Client: The target is a eukaryotic protein, structural maintenance of chromosomes protein 2-2-like, or possibly one domain of it: MAMFKKAEDKYNNLMSEKDIIENDKSKIKKVIKELDEKKETLNLTWVKVNNDFRSISSTVLPDMMAKLEPPQGCSFLDGLEVWVAFGGVWKLSLSELSGGQRSLEVYIC

The starting design is a 63-residue minibinder: SSERAERMERRVERSTKAHEEALRLIREIVRKYGGEGAEEKFEELARKADASFREFTEAMKEL

Modelled complex:
Amino acid sequence: MAMFKKAEDKYNNLMSEKDIIENDKSKIKKVIKELDEKKETLNLTWVKVNNDFRSISSTVLPDMMAKLEPPQGCSFLDGLEVWVAFGGVWKLSLSELSGGQRSLEVYIC
Amino acid sequence: SSERAERMERRVERSTKAHEEALRLIREIVRKYGGEGAEEKFEELARKADASFREFTEAMKEL
């Protein structure tokens, strides 16, 4: 009789532990899904930011291109840097006018 | 936790500074070399770019 009671108690404890594990697994799956959705939103907004910089270049400075990209070897999750390229005419004019020629600021990742 | 939040705040601040510096540089170029009306058009587009950049930084904070 004591042997069967002990076995029943062990079984009930194992079933309770199984329920806890299944609940934790479900919670982890929800967190992964939410993280994936947030990463997609970040990617879409990054595309939108770069489209705005392209609009500026094409409208007011046709020989210039500007974009925000992550540092080399990093992802957009690590932050962004500014990249600007000038056409030949704009590069010469910028060099002649700037006493301290400003390279685009690169923030360390 | 609060350490993770502080790291995210620094990343947002760095990105914000880069964005602001890019706009300041472009504004200077537009003032010196832009044709008539270029400054007004630049400021219109810059307001749109600022709004999109805020969307990006808000999305960054969600991670």

Where does it sit?

Consultant: Its two helices cover a largely hydrophobic surface. The target contributes helical residues such as L42, W46, F53, I56 and V60, strand residues M64 and V82, and loop residues L61 and L80, along with charged K38, K48, D52 and D78. Every structure and binding effect here is a computed prediction, with nothing measured. Each mutant is compared with the incumbent, the best design so far.

Client: Take A22→P with I26→V, in the binder's first helix. A22 touches the target's F53 and V82, and I26 its F53 and M64.

Consultant: A large predicted loss, with no reliable bound arrangement. Proline lacks the backbone hydrogen a helix needs, and valine shortens a packing side chain. Either could be responsible.

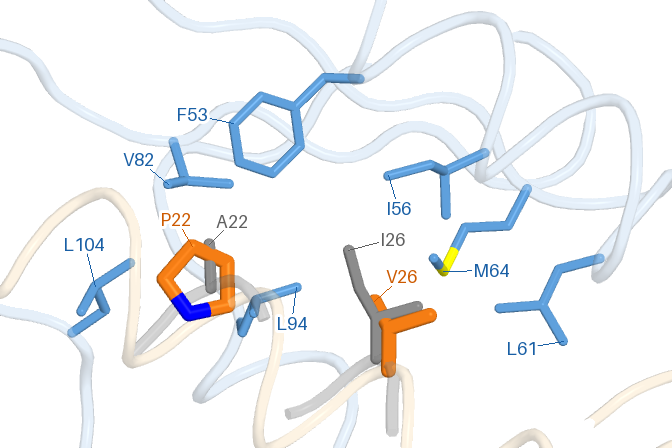
A22→P and I26→V near the target's F53, M64 and V82, with old side chains gray, new ones orange and target residues blue. The close-ups each come from a single predicted structure, whose polar contacts are dashed; the text follows the consensus of the predictions, so the two can differ.

Client: What about M60→F? This second-helix methionine only grazes the target's L42, F76 and G79.

Consultant: The predicted loss is large, and the model cannot place the binder with confidence. A rigid ring may be hard to accommodate in this particular design.

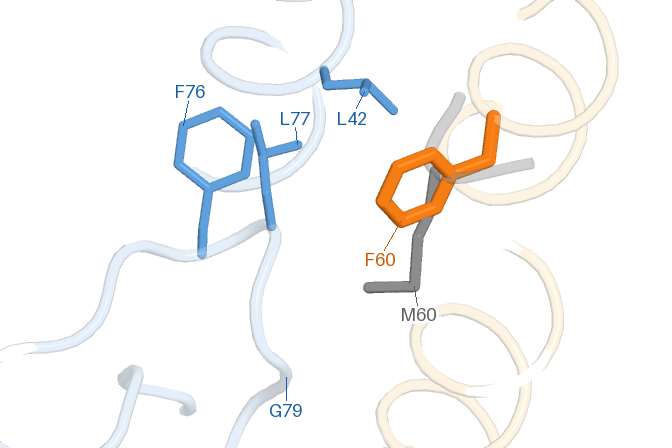
M60→F beside the target's L42, F76, L77 and G79.

Client: And E55→D? In the second helix, E55 forms a salt bridge with the target's K48.

Consultant: Predicted binding holds level. The shorter aspartate merely brushes the target's T45 and K48, while binder R11 gains a hydrogen bond to the target's L77 backbone. The bridge seems dispensable. The starting design remains the incumbent.

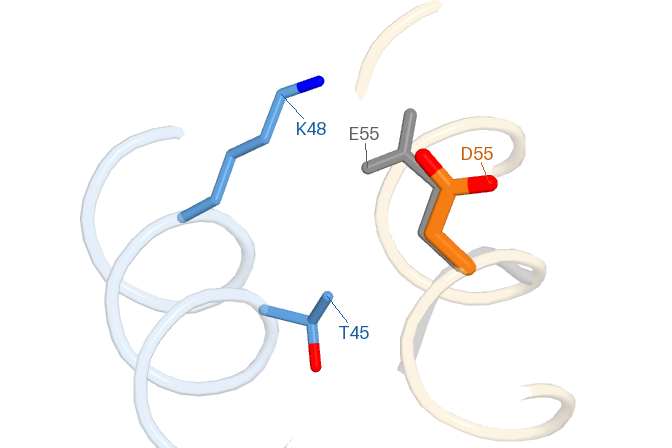
E55→D with the target's T45 and K48.

Client: Suppose V30→L comes with F56→L. First-helix V30 meets the target's V60 and L61; second-helix F56 rests against its L42, T45, W46 and L80.

Consultant: That gives a predicted loss and an uncertain binding position. Leucine may underfill the ring's space at 56 or crowd position 30.

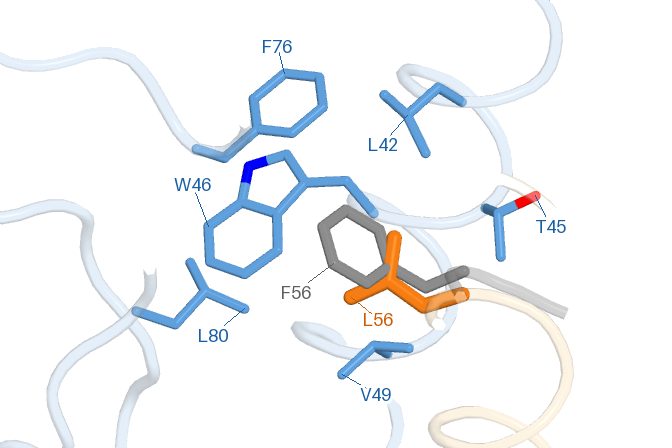
F56→L among the target's L42, T45, W46 and L80.

Client: How does I26→M fare alone? The isoleucine lies against the target's F53 and M64.

Consultant: It brings a predicted gain and becomes the incumbent. Methionine keeps both contacts and adds the target's I56 and L61. Its longer, flexible chain probably reaches further across this hydrophobic patch.

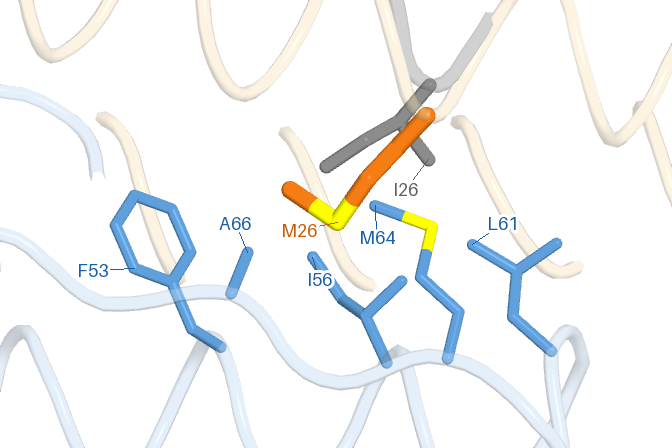
I26→M with the target's F53, I56, L61 and M64.

Client: What of L45→F, in the second helix? The leucine contacts the target's I56 and T59.

Consultant: A large loss is predicted, and no dependable complex emerges. The ring is plausibly too bulky against the target's helix.

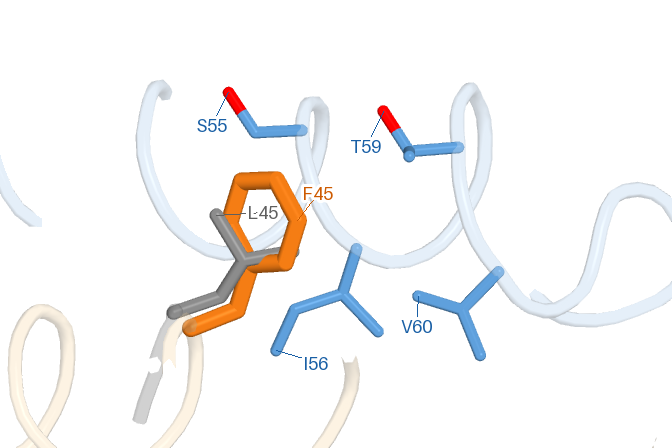
L45→F beside the target's S55, I56, T59 and V60.

Client: And L45→A together with L23→E? L45 has those same partners, and first-helix L23 touches the target's F53.

Consultant: Again a large predicted loss, with the binder's placement unresolved. Alanine removes packing surface and glutamate brings charge to an aromatic contact. Both could hurt, and their effects cannot be separated.

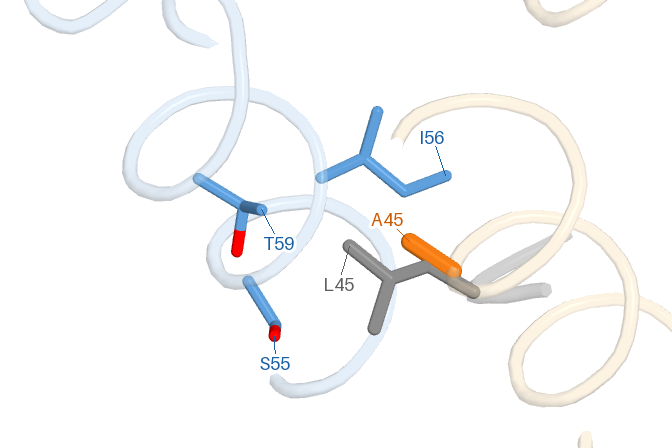
L45→A near the target's S55, I56 and T59.

Client: Consider R11→K with M60→F. First-helix R11 leans on the target's D78, and M60 now rests on its L42.

Consultant: Together they yield a predicted gain, and both join M26 in the incumbent. K11 forms a salt bridge with the target's D78. F60 packs against its L42 and L77, while binder L63 lets go of L77 and binder A49 reaches the target's F53. M60→F alone was a large predicted loss in the starting design, so its effect may depend on K11, M26 or both. Neither edit can take sole credit.

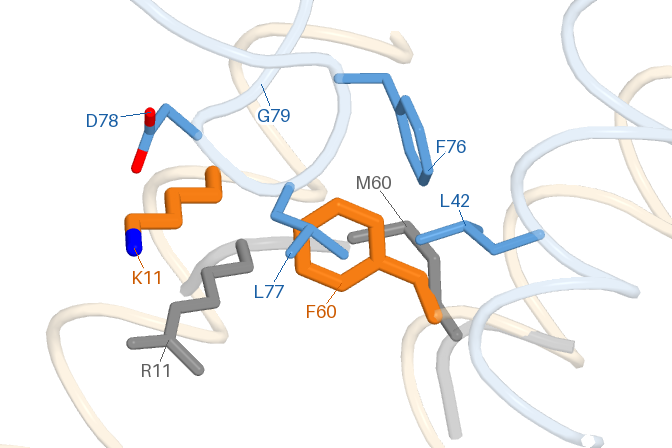
R11→K and M60→F with the target's L42, L77 and D78.

Client: What does F56→N do? That ring sits against the target's L42, T45, W46 and L80.

Consultant: It causes a large predicted loss, leaving no trustworthy pose. Small, polar asparagine presumably cannot replace the ring's broad hydrophobic surface.

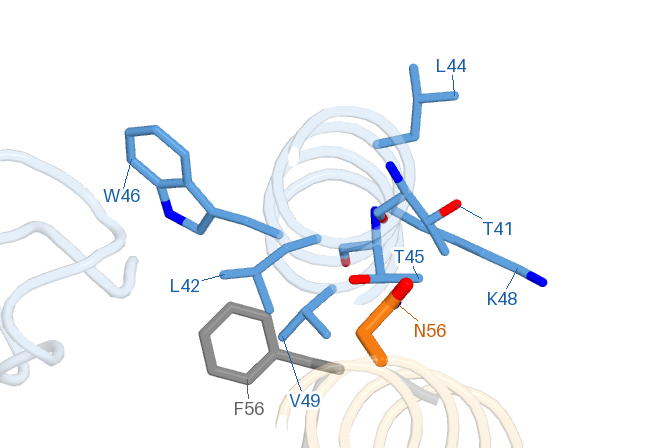
F56→N, overlaid on the earlier design's pose, near the target's L42, T45 and W46.

Client: And L63→I, at the binder's tail? The leucine touches the target's K38 and K39.

Consultant: No real change is predicted. Isoleucine meets the same two lysines, so either shape seems to serve. The incumbent stays.

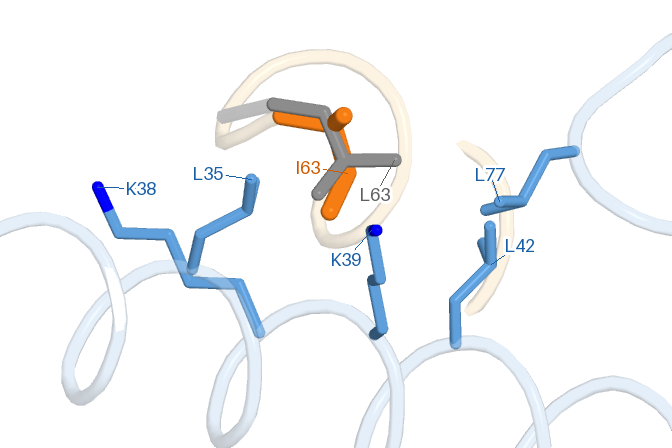
L63→I beside the target's K38 and K39.

Client: How about I29→N? This first-helix isoleucine now packs against the target's L61 and P62.

Consultant: The predicted gain is large, and N29 enters the incumbent. It touches the target's M64 instead. Binder A38 takes over from V30 in contacting the target's V60, and binder A49 leaves the target's F53. The helices may settle slightly differently, but these contacts do not explain so large a gain.

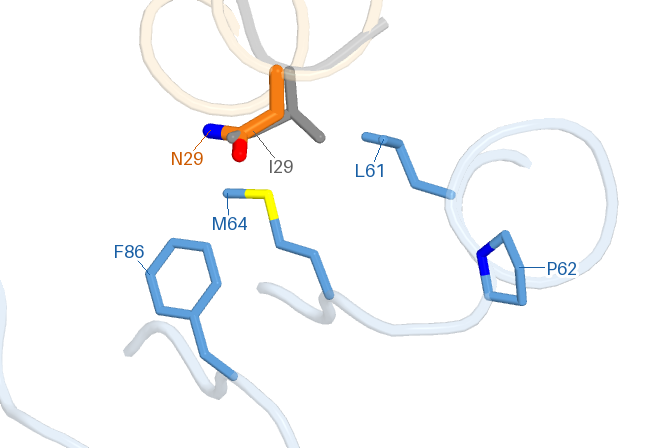
I29→N with the target's L61, P62, M64 and F86.

Client: What about S52→H, in the second helix? The serine touches the target's K48 and V49 and hydrogen-bonds to its D52.

Consultant: The prediction is about even, so the edit is not kept. Histidine retains the hydrogen bond and the K48 contact but loses V49. Binder K48 and E55 both lose their salt bridges, while binder A49 and L63 find new packing, which may compensate.

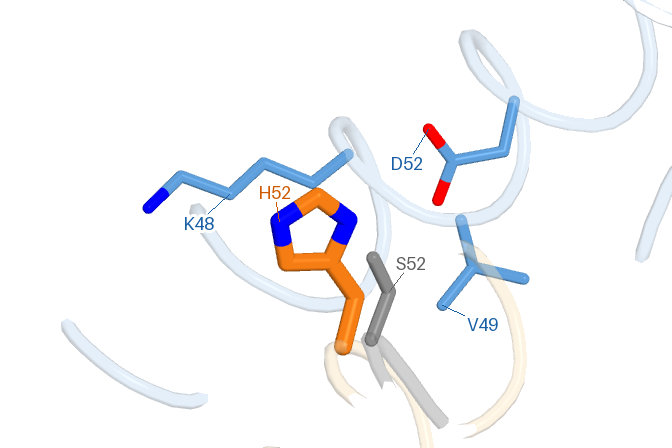
S52→H with the target's K48, V49 and D52.

Client: And E62→A, near the end of that helix? E62 packs on the target's K38 and hydrogen-bonds to it through the binder's backbone.

Consultant: Predicted binding barely moves, and the incumbent stands. Alanine gives up the packing but keeps the backbone bond, suggesting that the side chain adds little. Binder E21 also gains a hydrogen bond to the target's S95.

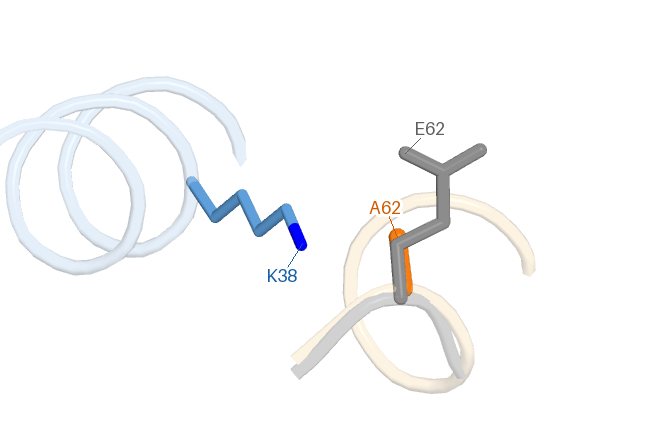
E62→A beside the target's K38.

Client: Take K17→R. This first-helix lysine has no lasting contact with the target.

Consultant: Neither gain nor loss is predicted, so it is set aside. Arginine keeps the charge and likewise finds no steady partner. Elsewhere, binder E21 bonds to the target's S95, and binder K48 loses its bridge to the target's D52.

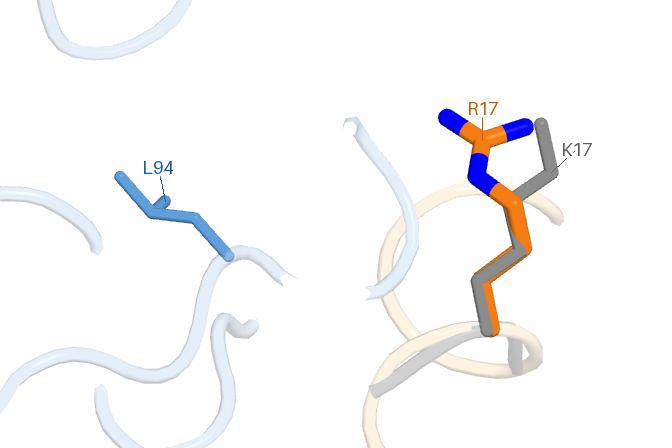
K17→R near the target's L94.

Client: What if the charge is reversed with E21→R, in the same helix? E21 now lies against the target's V82.

Consultant: It is a predicted tie and is not carried forward. Arginine keeps the target's V82, touches its S95, and hydrogen-bonds to its S93 and L94 backbone. Such bonds may do little more than replace those with water.

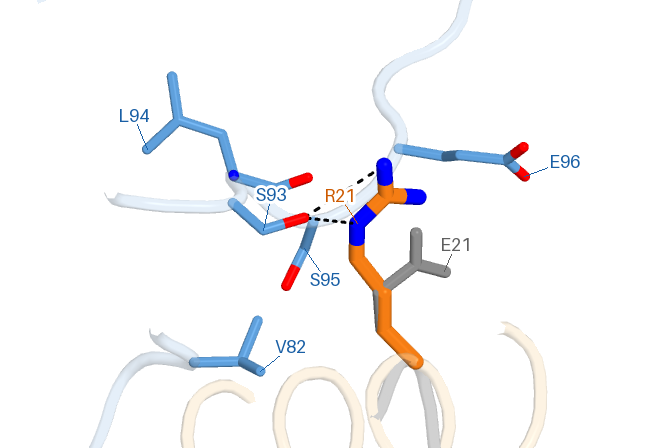
E21→R with the target's V82, S93, L94 and S95.

Client: And F56→Y, where phenylalanine meets the target's L42, T45, W46 and L80?

Consultant: Predicted binding is essentially unchanged, and F56 stays. Tyrosine preserves all those contacts and adds a hydrogen bond to the target's F76 backbone. The shared aromatic ring is probably what matters.

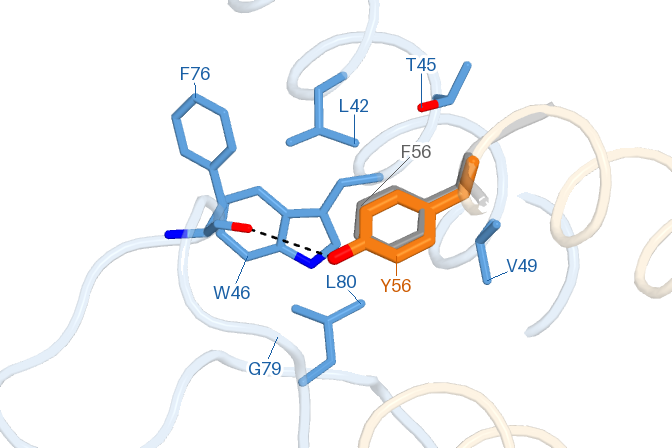
F56→Y among the target's L42, T45, W46, F76 and L80.

Client: How about Y33→K, in the first helix? Y33 touched the target's W90 and S93 at the start but has no steady partner in the incumbent.

Consultant: The prediction shows no clear difference, so it is not adopted. Lysine only skims the target's D63, apparently too little to count.

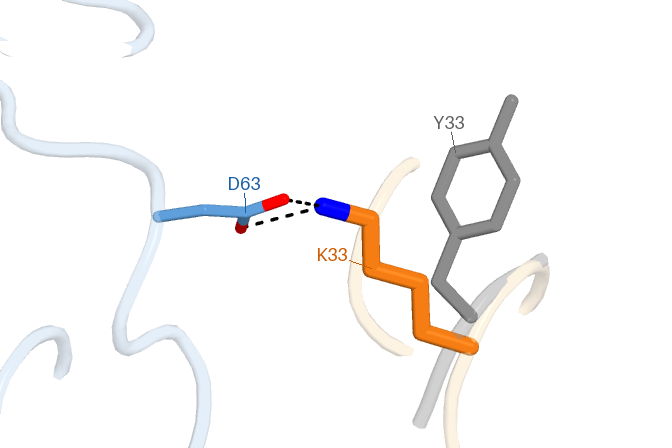
Y33→K near the target's D63.

Client: Consider F42→M with F56→M, both in the second helix. F42 contacts the target's I56 and V60, and F56 its L42, T45, W46 and L80.

Consultant: The pair produces a large predicted loss. M42 keeps only the target's I56, and M56 trades its L42 for V49. Binder R14 and S15 stop packing on the target's L80, and binder E55 leaves its T45. Flexible chains may fill these spaces less well than rings, though neither edit is isolated.

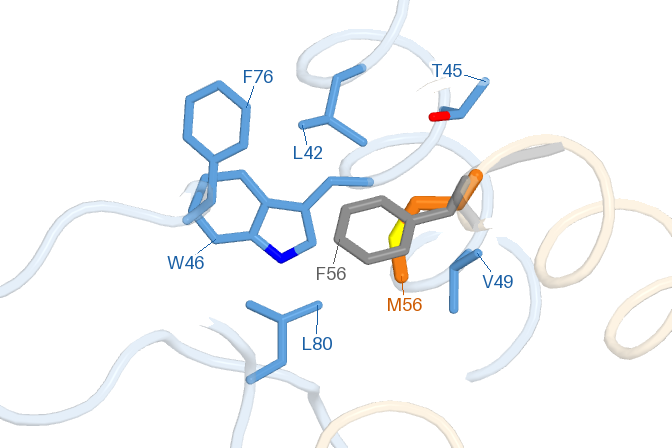
F56→M among the target's L42, T45, W46, V49 and L80.

Client: Which design comes out best overall?

Consultant: The one carrying R11→K, I26→M, I29→N and M60→F, a large predicted gain over the start, with a confidently modelled interface: SSERAERMERKVERSTKAHEEALRLMRENVRKYGGEGAEEKFEELARKADASFREFTEAFKEL

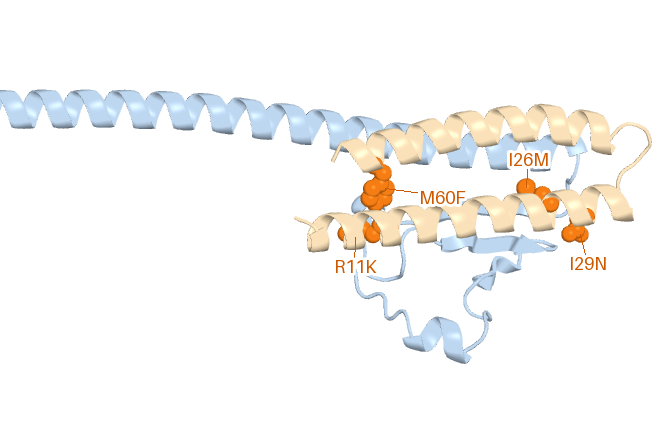
The whole final complex, with the target pale blue, the binder pale orange and side chains that differ from the start as orange spheres.

Client: So what does this target want from a binder?

Consultant: The predictions favor well-fitted hydrophobic packing. Binder position 56 suits an aromatic ring, phenylalanine or tyrosine, against the target's L42, T45, W46 and L80. Methionine at 26 spans its F53, I56, L61 and M64. Leucine at 45 and phenylalanine at 42 cover its I56, while A22 and L23 meet its F53, although 22, 23 and 42 were changed only in pairs.

They also favor asparagine over isoleucine at 29, for unclear reasons. Lysine at 11, facing the target's D78, and phenylalanine at 60, against its L42 and L77, are supported only together, in a design with M26. Binder positions 17, 21, 33, 52, 55, 62 and 63 tolerate the substitutions tried, and extra hydrogen bonds there bring no predicted gain.

The predictions argue against losing the ring at 56 or placing one at 45. With less certainty, they also discourage proline at 22, charge at 23 and trimming 45 to alanine.